The starting design is a 126-residue nanobody modelled against a sequence from bacterial phosphoribosylglycinamide formyltransferase.

Target: MIFLMEREIKLETDNLASQIKYLAALDGFTVTKVKEKVNKKYQKTDSNRNLSNKFRNKTLRVSELVELLDILDYDIYIHKR

Starting nanobody: QVQLQESGGGLVQAGGSLRLSCAASGRSFTDFLNGWYRQAPGKEREFVATIGSEDRTRYADSVKGRFTISRDNAKNTVYLQMNSLKPEDTAVYYCAALDYARLPDLDDSEYPFDYWGQGTQVTVSS

Modelled complex:
């Protein structure tokens, strides 16, 4: 079995929405669709409008980011420089 | 402004192969996410494959192992190699593109792509 080695993505506070949009689109999803899947899996009721506001205002919680990335099959790692 | 034009569709027997091409004009694909979608009669347009930065690829489960997306940036062209074709693959195939460098506003559209070709018919007979 050959694993594809995923490249690390450096998350950026000023570009986070675009980064998530790119990763969703790579799987064929809009961010709206990803949020719908988060709500179903994690039993949440937040609207997509609320999510857009959080990206714009930089108020997205880390737990929310982890949930979005989980739907897209990504993990978060911390590397000491 | 980007215009996309598909080619390579046609009639093919089950088990056969076909290669679709999607030529872009107006701007280079260098910073674009490219994809293929398909739509069978009476169905919604469905995801087939994407190719992104550093040629990262994704495939719908129904086509994994049979279809390969690729890109030639020098020719500004995206390809879909379709092998082991089945009658269920019969559809109009659409090329799609997303300008990754665009600003981050989330959209409510049904599909993540901004630019679409006119489609090319693929018909797989028994």
């Amino acid at each position: 079995m050959i694993f594809l080695m995923e490249r690390e993505i450096k998350l950026e506070t000023d570009n986070l929405a675009s980064q998530i949009k790119y990763l969703a689109a790579l799987d064929g999803f809009t961010v709206t669709k990803v949020k719908e899947k988060v709500n179903k899996k994690y039993q949440k009721t937040d609207s997509n409008r609320n999510l857009s506001n959080k990206f714009r205002n930089k108020t997205l919680r880390v737990s929310e980011l982890v949930e979005l990335l989980d739907i897209l099959d990504y993990d978060i790692y911390i590397h000491k420089r | 402004q980007v215009q996309l034009q598909e080619s390579g569709g046609g009639l093919v027997q089950a088990g056969g192969s076909l290669r679709l091409s999607c030529a872009a004009s107006g701007r280079s694909f260098t910073d674009f996410l490219n994809g293929w979608y398909r739509q069978a009669p009476g169905k919604e347009r469905e995801f087939v494959a994407t190719i992104g930065s550093e040629d990262r690829t994704r495939y719908a489960d129904s086509v994994k192992g049979r279809f390969t997306i690729s890109r030639d940036n020098a020719k500004n062209t995206v390809y879909l190699q379709m092998n082991s074709l089945k009658p269920e693959d019969t559809a109009v195939y659409y090329c799609a593109a997303l300008d990754y460098a665009r600003l981050p506003d989330l959209d409510d559209s049904e599909y993540p792509f901004d630019y679409w070709g006119q489609g090319t018919q693929v018909t797989v007979s028994s």

Numbering is sequential along each chain, with no antibody scheme. All structures and binding effects here are computed, not measured.

The nanobody sits over the target helix carrying Tyr22, Ala25, Leu26 and Asp27. Its second binding loop, CDR2, gathers around target Leu26, while framework residues Tyr37 and Phe47 meet target Gly28. CDR3 lays Pro112 against the loop after the helix and extends Leu106 toward target Phe55. Each mutant is made from the running best, initially this design, and compared with it.

## Mutant 1

Problem: Binder Thr50 hydrogen-bonds to target Leu26's backbone, and binder Arg58 forms a salt bridge with target Asp27. Suppose T50F/R58W were present. Would predicted binding be poorer?

Solution: Yes, far poorer. The nanobody cannot be placed reliably, perhaps because two large rings crowd the helix end.

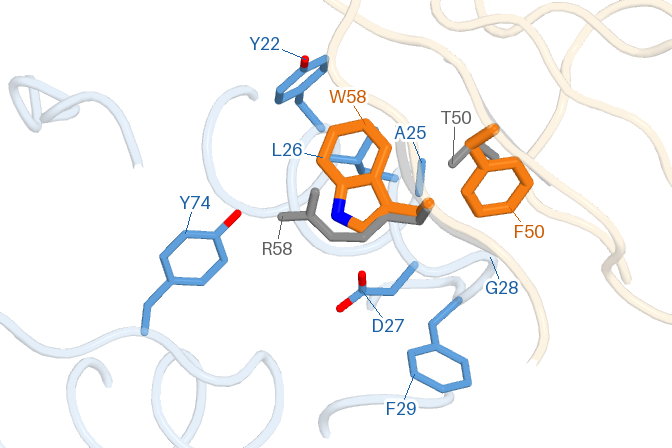
T50F/R58W laid onto the earlier pose near target Leu26 and Asp27, with old side chains gray, new ones orange and target residues blue. Only one of the repeated predictions is pictured each time, with dashes for its possible hydrogen bonds; some don't hold up in repeat predictions, and the text doesn't count them.

## Mutant 2

Problem: Binder Tyr100 rests against target Tyr22, and binder Tyr111 grazes target Thr30. Identify the impact of Y100Q/Y111S on binding strength.

Solution: Predicted strength decreases. Both contacts persist, but binder Pro112 leaves target Gly28. Either lost ring may have supported CDR3.

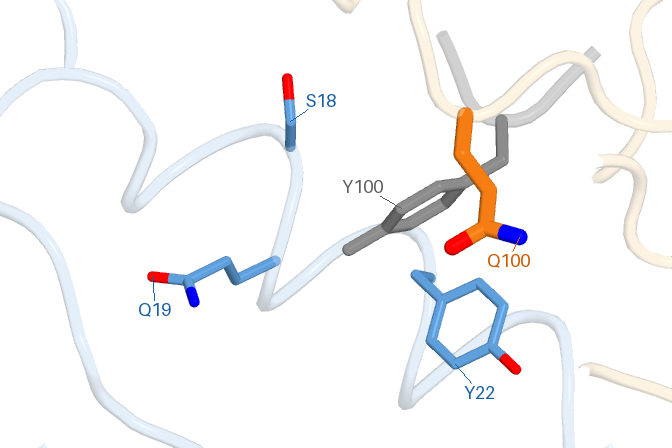
Y100Q beside target Ser18, Gln19 and Tyr22.

## Mutant 3

Problem: Binder Leu33 and Arg56 both touch target Leu26, with the arginine near the target's like-charged Arg7. What does L33I/R56L do to the complex's strength?

Solution: Nothing notable is predicted. Both replacements touch target Leu26, and the isoleucine trades target Ala25 for Tyr22. Removing the repulsion brings no evident gain in this pairing.

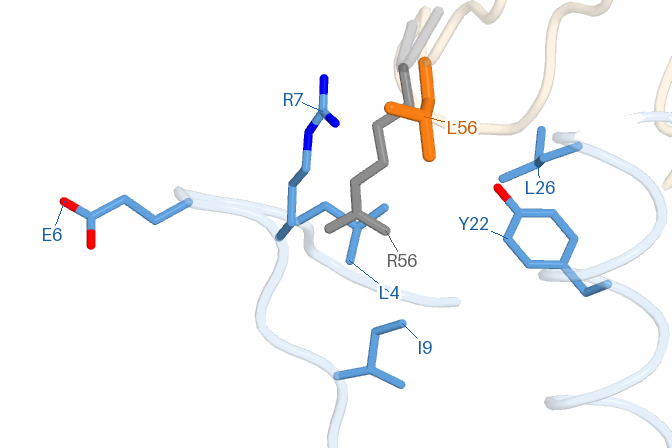
R56L near target Arg7 and Leu26.

## Mutant 4

Problem: Binder Arg58 contacts target Leu26, Asp27 and Tyr74, while binder Glu110 brushes target Thr30. Does R58I/E110T weaken binding?

Solution: Yes, it is predicted to. Binder Ile58 keeps only target Leu26, and the threonine still brushes Thr30. The pairing leaves open which substitution is responsible.

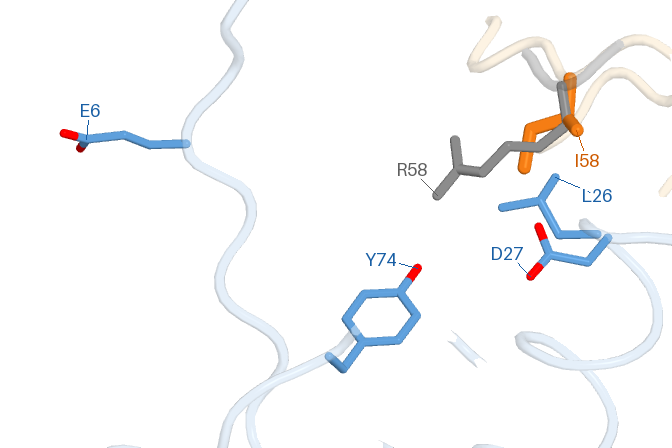
R58I beside target Leu26, Asp27 and Tyr74.

## Mutant 5

Problem: Binder Leu106 nestles against target Val31 and Phe55, and binder Pro112 covers target Ala25 and Gly28 through Thr30. With L106I/P112S, would this be a poorer binder?

Solution: Yes, far poorer by prediction, with no dependable binding geometry. Losing proline's rigid ring may unsettle CDR3.

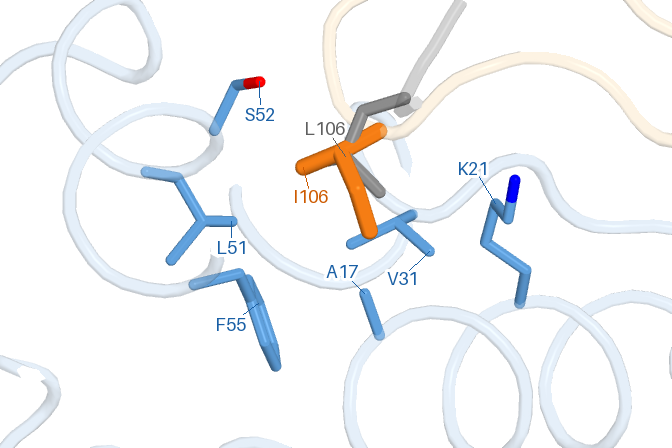
L106I among target Val31, Leu51 and Phe55.

## Mutant 6

Problem: Binder Gly52 skims target Tyr22 and Leu26, and binder Leu106 meets target Val31, Leu51, Ser52 and Phe55. Identify the impact of G52T/L106I.

Solution: Computed strength is essentially unaffected. Binder Thr52 presses on target Leu26, the isoleucine retains target Val31 and Phe55, and binder Ser53 loses its bonds to target Tyr22. This tolerance suggests P112S drove the previous loss.

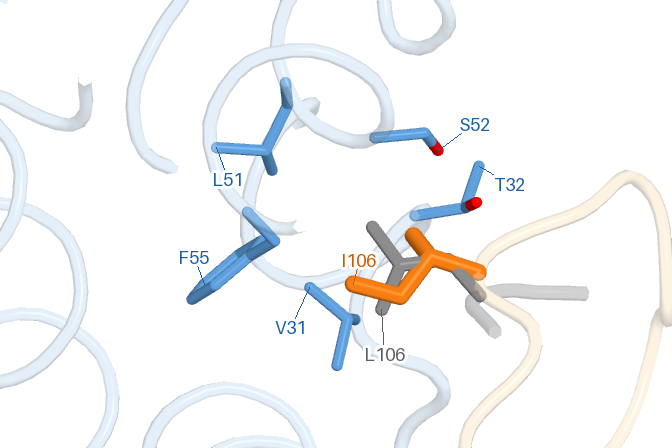
L106I near target Val31, Ser52 and Phe55.

## Mutant 7

Problem: Binder Ser53 hydrogen-bonds to target Tyr22, and binder Arg56 lies near target Arg7. What does S53L/R56V do to the complex?

Solution: It strengthens the modelled complex and becomes the running best. Binder Leu53 keeps the backbone bond and leans on target Tyr22, while binder Val56 removes the like charge. Either change could contribute.

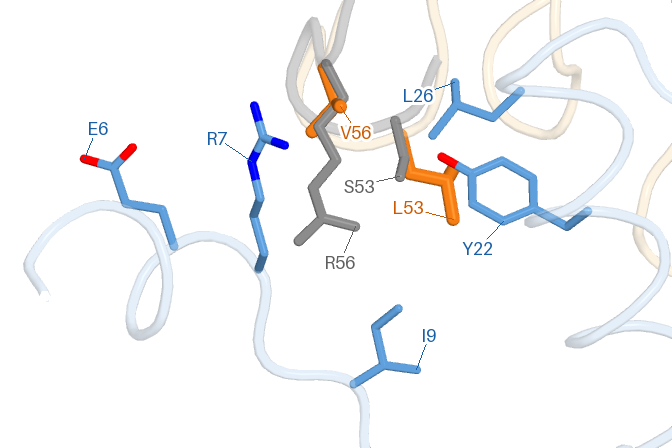
S53L/R56V near target Arg7, Tyr22 and Leu26.

## Mutant 8

Problem: Binder Thr50 bonds to target Leu26's backbone, and binder Leu103 grazes target Ser18. Suppose T50M/L103T were present. Would predicted binding suffer?

Solution: Yes, greatly. Binder Met50 touches target Ala25 and Leu26 without that bond, and binder Thr103 finds no lasting partner. Binder Tyr37 and Phe47 lose their contacts, suggesting that the longer methionine displaces the framework.

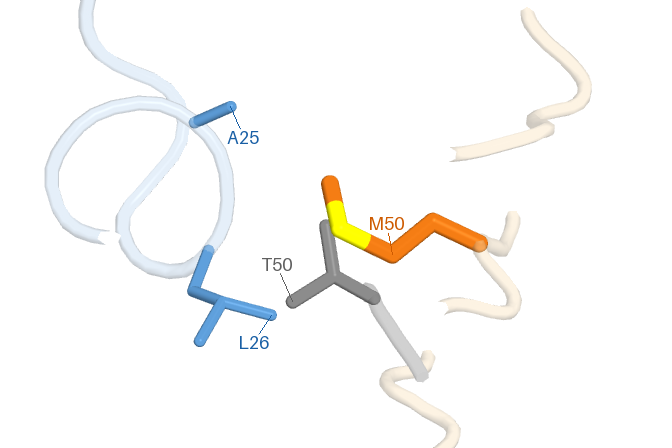
T50M beside target Ala25 and Leu26.

## Mutant 9

Problem: Binder Asn34 has no consistent target contact. Does N34M weaken binding?

Solution: No, predicted binding looks unaffected, probably because methionine also stays off the target.

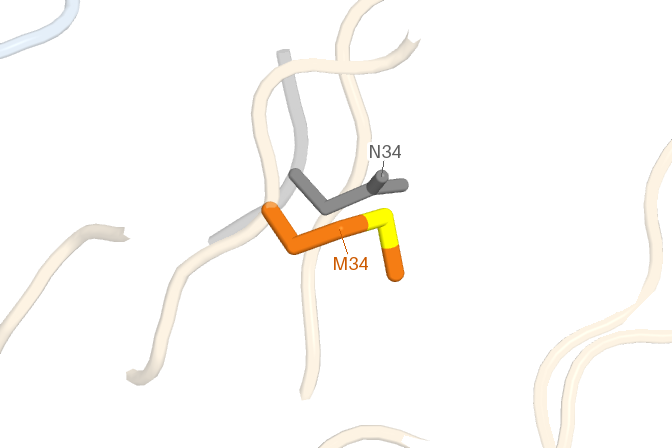
N34M, with no target residue close enough to draw.

## Mutant 10

Problem: Binder Phe113 only brushes target Ala25. Identify the impact of F113M.

Solution: Predicted strength increases, making this the running best. Binder Met113 has no lasting target contact, but the backbones of binder Arg102 and Asp105 now hydrogen-bond to target Lys21. The flexible methionine may let CDR3 settle differently.

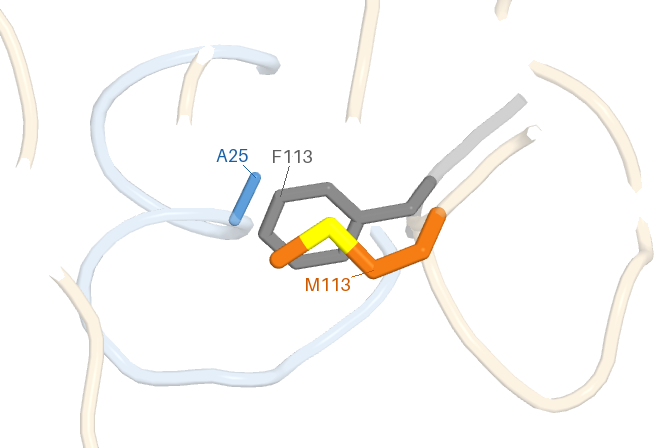
F113M near target Ala25.

## Mutant 11

Problem: Binder Asp105 bonds through its backbone to target Lys21, and binder Ser109 skims target Thr30. What does D105Y/S109L do to the complex?

Solution: Its computed strength hardly changes. Both replacements touch the target only lightly. Target Lys21 switches to binder Pro104 and Asp107, which may offset the lost bonds.

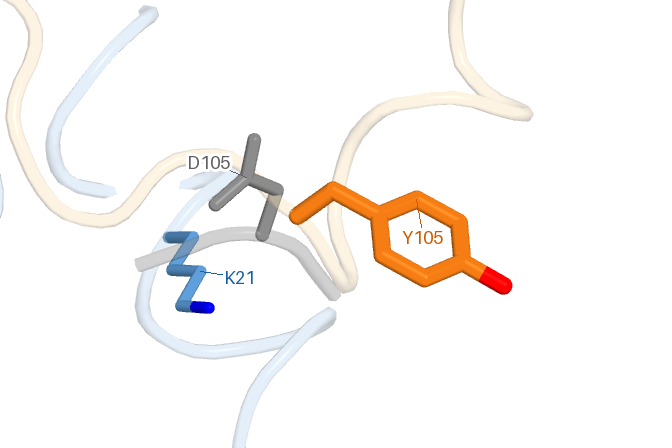
D105Y beside target Lys21.

## Mutant 12

Problem: Binder Arg58 pairs with target Asp27, and binder Tyr111 grazes target Thr30. Does R58N/Y111V weaken predicted binding?

Solution: Yes, severely. Binder Asn58 hydrogen-bonds to target Arg7, Leu26 and Asp27, yet binder Pro112 loses target Phe29. Valine still grazes target Thr30 but may support CDR3 less well than tyrosine.

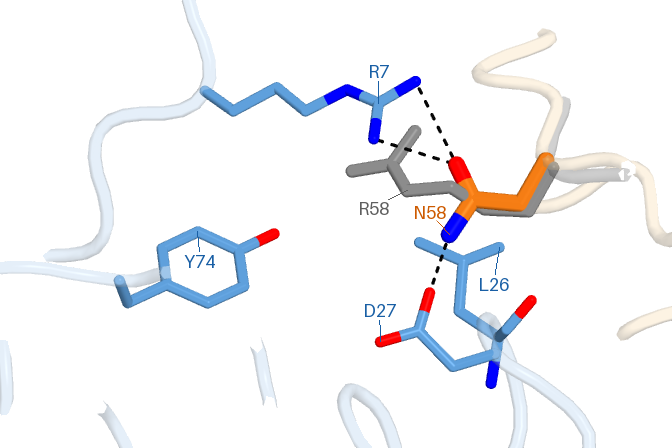
R58N among target Arg7, Leu26, Asp27 and Tyr74.

## Mutant 13

Problem: Binder Tyr111 skims target Thr30, while binder Pro112 covers target Ala25 and the adjoining loop. Suppose Y111L/P112I were present. Would binding be poorer?

Solution: Yes, far poorer in the model. Binder Leu111 moves onto target Ala25 and Gly28, binder Ile112 disengages, and the backbone bonds to target Lys21 vanish. CDR3 appears to slip out of register.

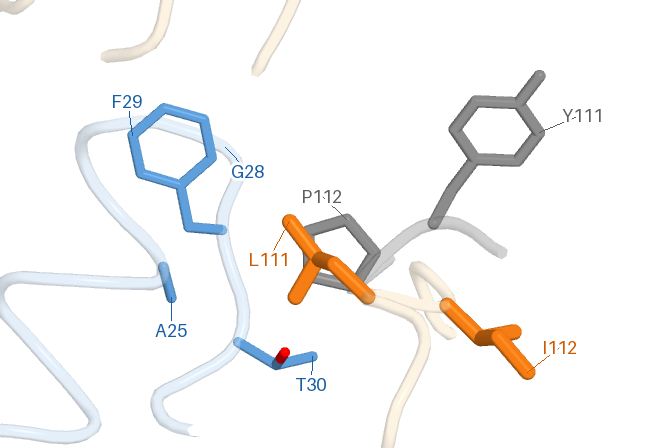
Y111L/P112I near target Ala25 and Gly28 through Thr30, with the old binder laid onto the new pose.

## Mutant 14

Problem: Binder Arg58 bonds to target Asp27 and Tyr74, and binder Ser109 brushes target Thr30. Identify the impact of R58V/S109K.

Solution: Expected strength decreases. Valine rests on target Leu26 and Asp27, and lysine merely brushes Thr30. The backbone bonds to target Lys21 disappear, which may contribute, but neither substitution is isolated.

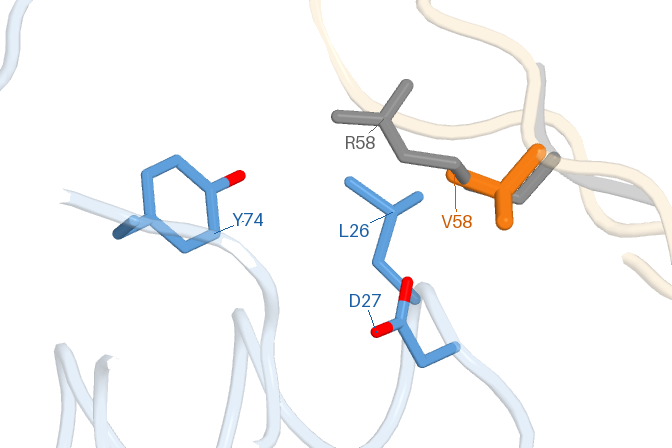
R58V beside target Leu26, Asp27 and Tyr74.

## Mutant 15

Problem: Binder Leu103 now lies against target Ser18, Lys21 and Tyr22, and binder Pro104 grazes the first two. What does L103Y/P104T do to the complex?

Solution: Nothing notable is predicted. Both replacements make only glancing contact, so close packing here seems dispensable.

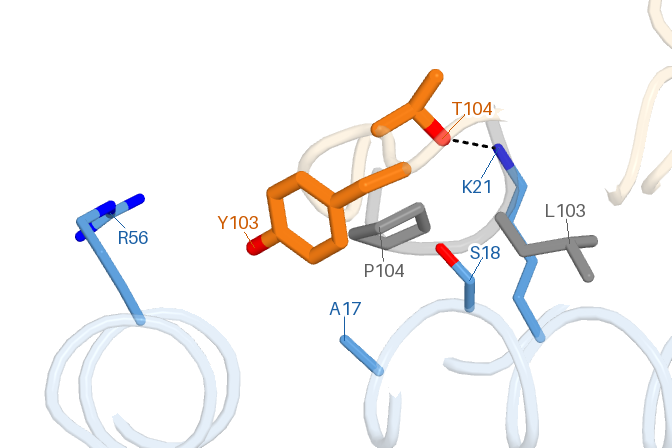
L103Y/P104T near target Ser18 and Lys21, with the old binder laid onto the new pose.

## Mutant 16

Problem: Binder Arg58 still engages target Leu26, Asp27 and Tyr74. Does R58I alone weaken binding?

Solution: No, predicted binding looks unaffected. Isoleucine lies against target Leu26 and Asp27 without the polar bonds. The earlier losses involving this position may therefore reflect the accompanying substitutions, the particular replacement or the surrounding design.

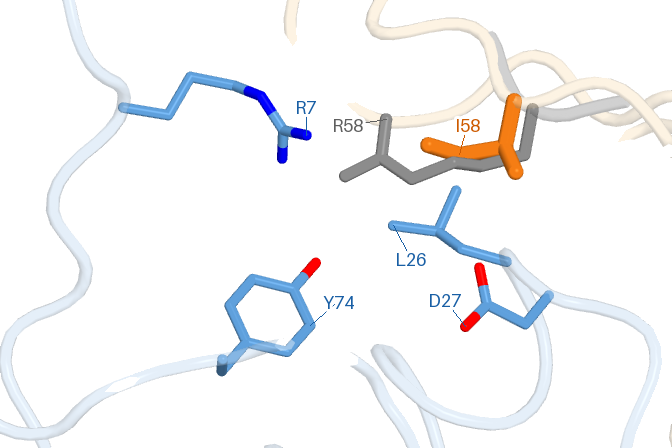
R58I among target Arg7, Leu26, Asp27 and Tyr74.

## Mutant 17

Problem: Binder Thr50 bonds to target Leu26, which binder Gly52 lightly touches. With T50M/G52Y, would this be a poorer binder?

Solution: Yes, far poorer by prediction. No trustworthy arrangement emerges, plausibly because the added bulk does not fit against the helix.

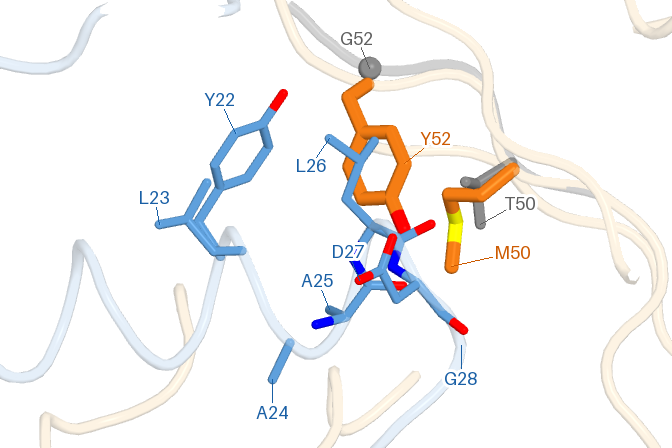
T50M/G52Y laid onto the earlier pose beside target Tyr22 through Gly28.

## Mutant 18

Problem: Binder Leu103 contacts target Ser18, Lys21 and Tyr22. Identify the impact of L103D.

Solution: Computed strength stays about the same. Aspartate leaves the target, while binder Pro104 settles against target Ala17 and Ser18, perhaps compensating.

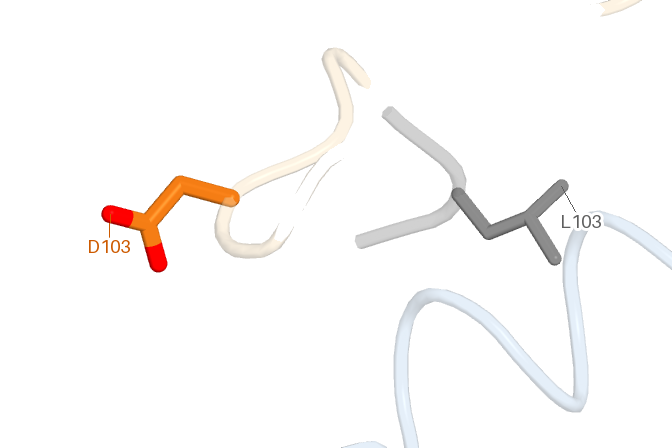
L103D, with the old binder laid onto the new pose and no target residue close enough to draw.

## Mutant 19

Problem: Binder Phe29 lacks a stable target contact, while binder Leu53 leans on and hydrogen-bonds to target Tyr22. What does F29I/L53E do to the complex?

Solution: It strengthens the modelled complex and is carried forward. Binder Ile29 stays off the target, and binder Glu53 keeps only the backbone bond. Binder Leu106 gains target Ala17, and binder Asp108 bonds to target Thr32. Contacts at the substituted positions do not explain the gain.

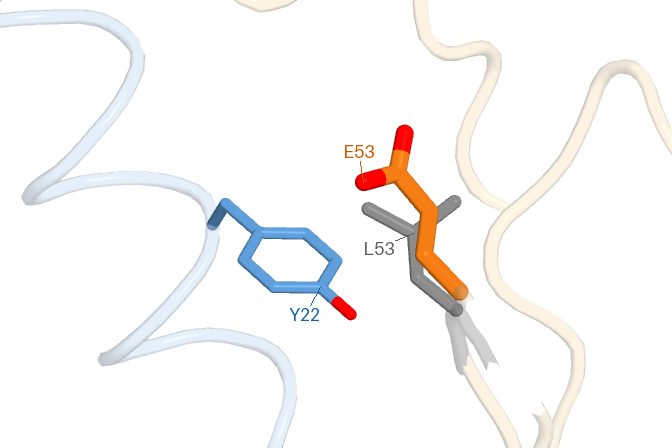
L53E beside target Tyr22.

## What this target wants

The overall best carries F29I/L53E/R56V/F113M and is predicted to bind far better than the start.

Final nanobody: QVQLQESGGGLVQAGGSLRLSCAASGRSITDFLNGWYRQAPGKEREFVATIGEEDVTRYADSVKGRFTISRDNAKNTVYLQMNSLKPEDTAVYYCAALDYARLPDLDDSEYPMDYWGQGTQVTVSS

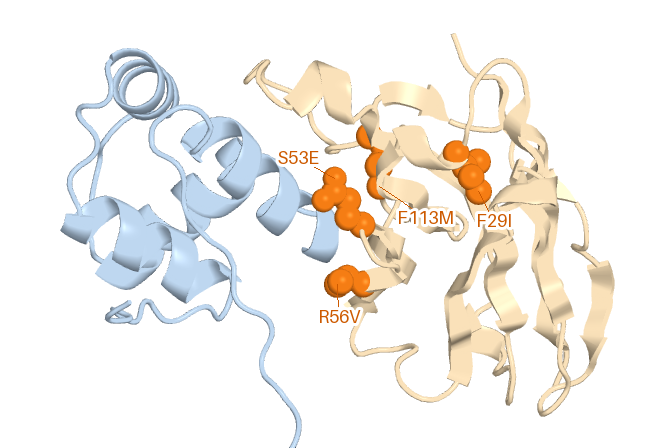
The final complex, with the target pale blue, the binder pale orange and side chains differing from the start as orange spheres.

The predictions favor a small hydrogen-bonding threonine at binder position 50, against target Leu26, and a rigid proline at 112, over target Gly28 through Thr30. Every mutant replacing either fares far worse, although each carries a second substitution. Paired substitutions also suggest keeping binder Tyr100 and Tyr111. Hydrophobic side chains at binder positions 33, 47 and 106 complete the packing.

On the binder, methionine is favored over phenylalanine at 113, apparently through the shape of CDR3. Glu53, with its backbone bond to target Tyr22, uncharged Val56 and Ile29 are favored only as members of pairs. Position 58 accepts arginine or isoleucine, and 34 and 103 through 105 tolerate some change. Above all, the predictions favor avoiding bulk at binder position 50 and leaving Tyr111 and Pro112 undisturbed.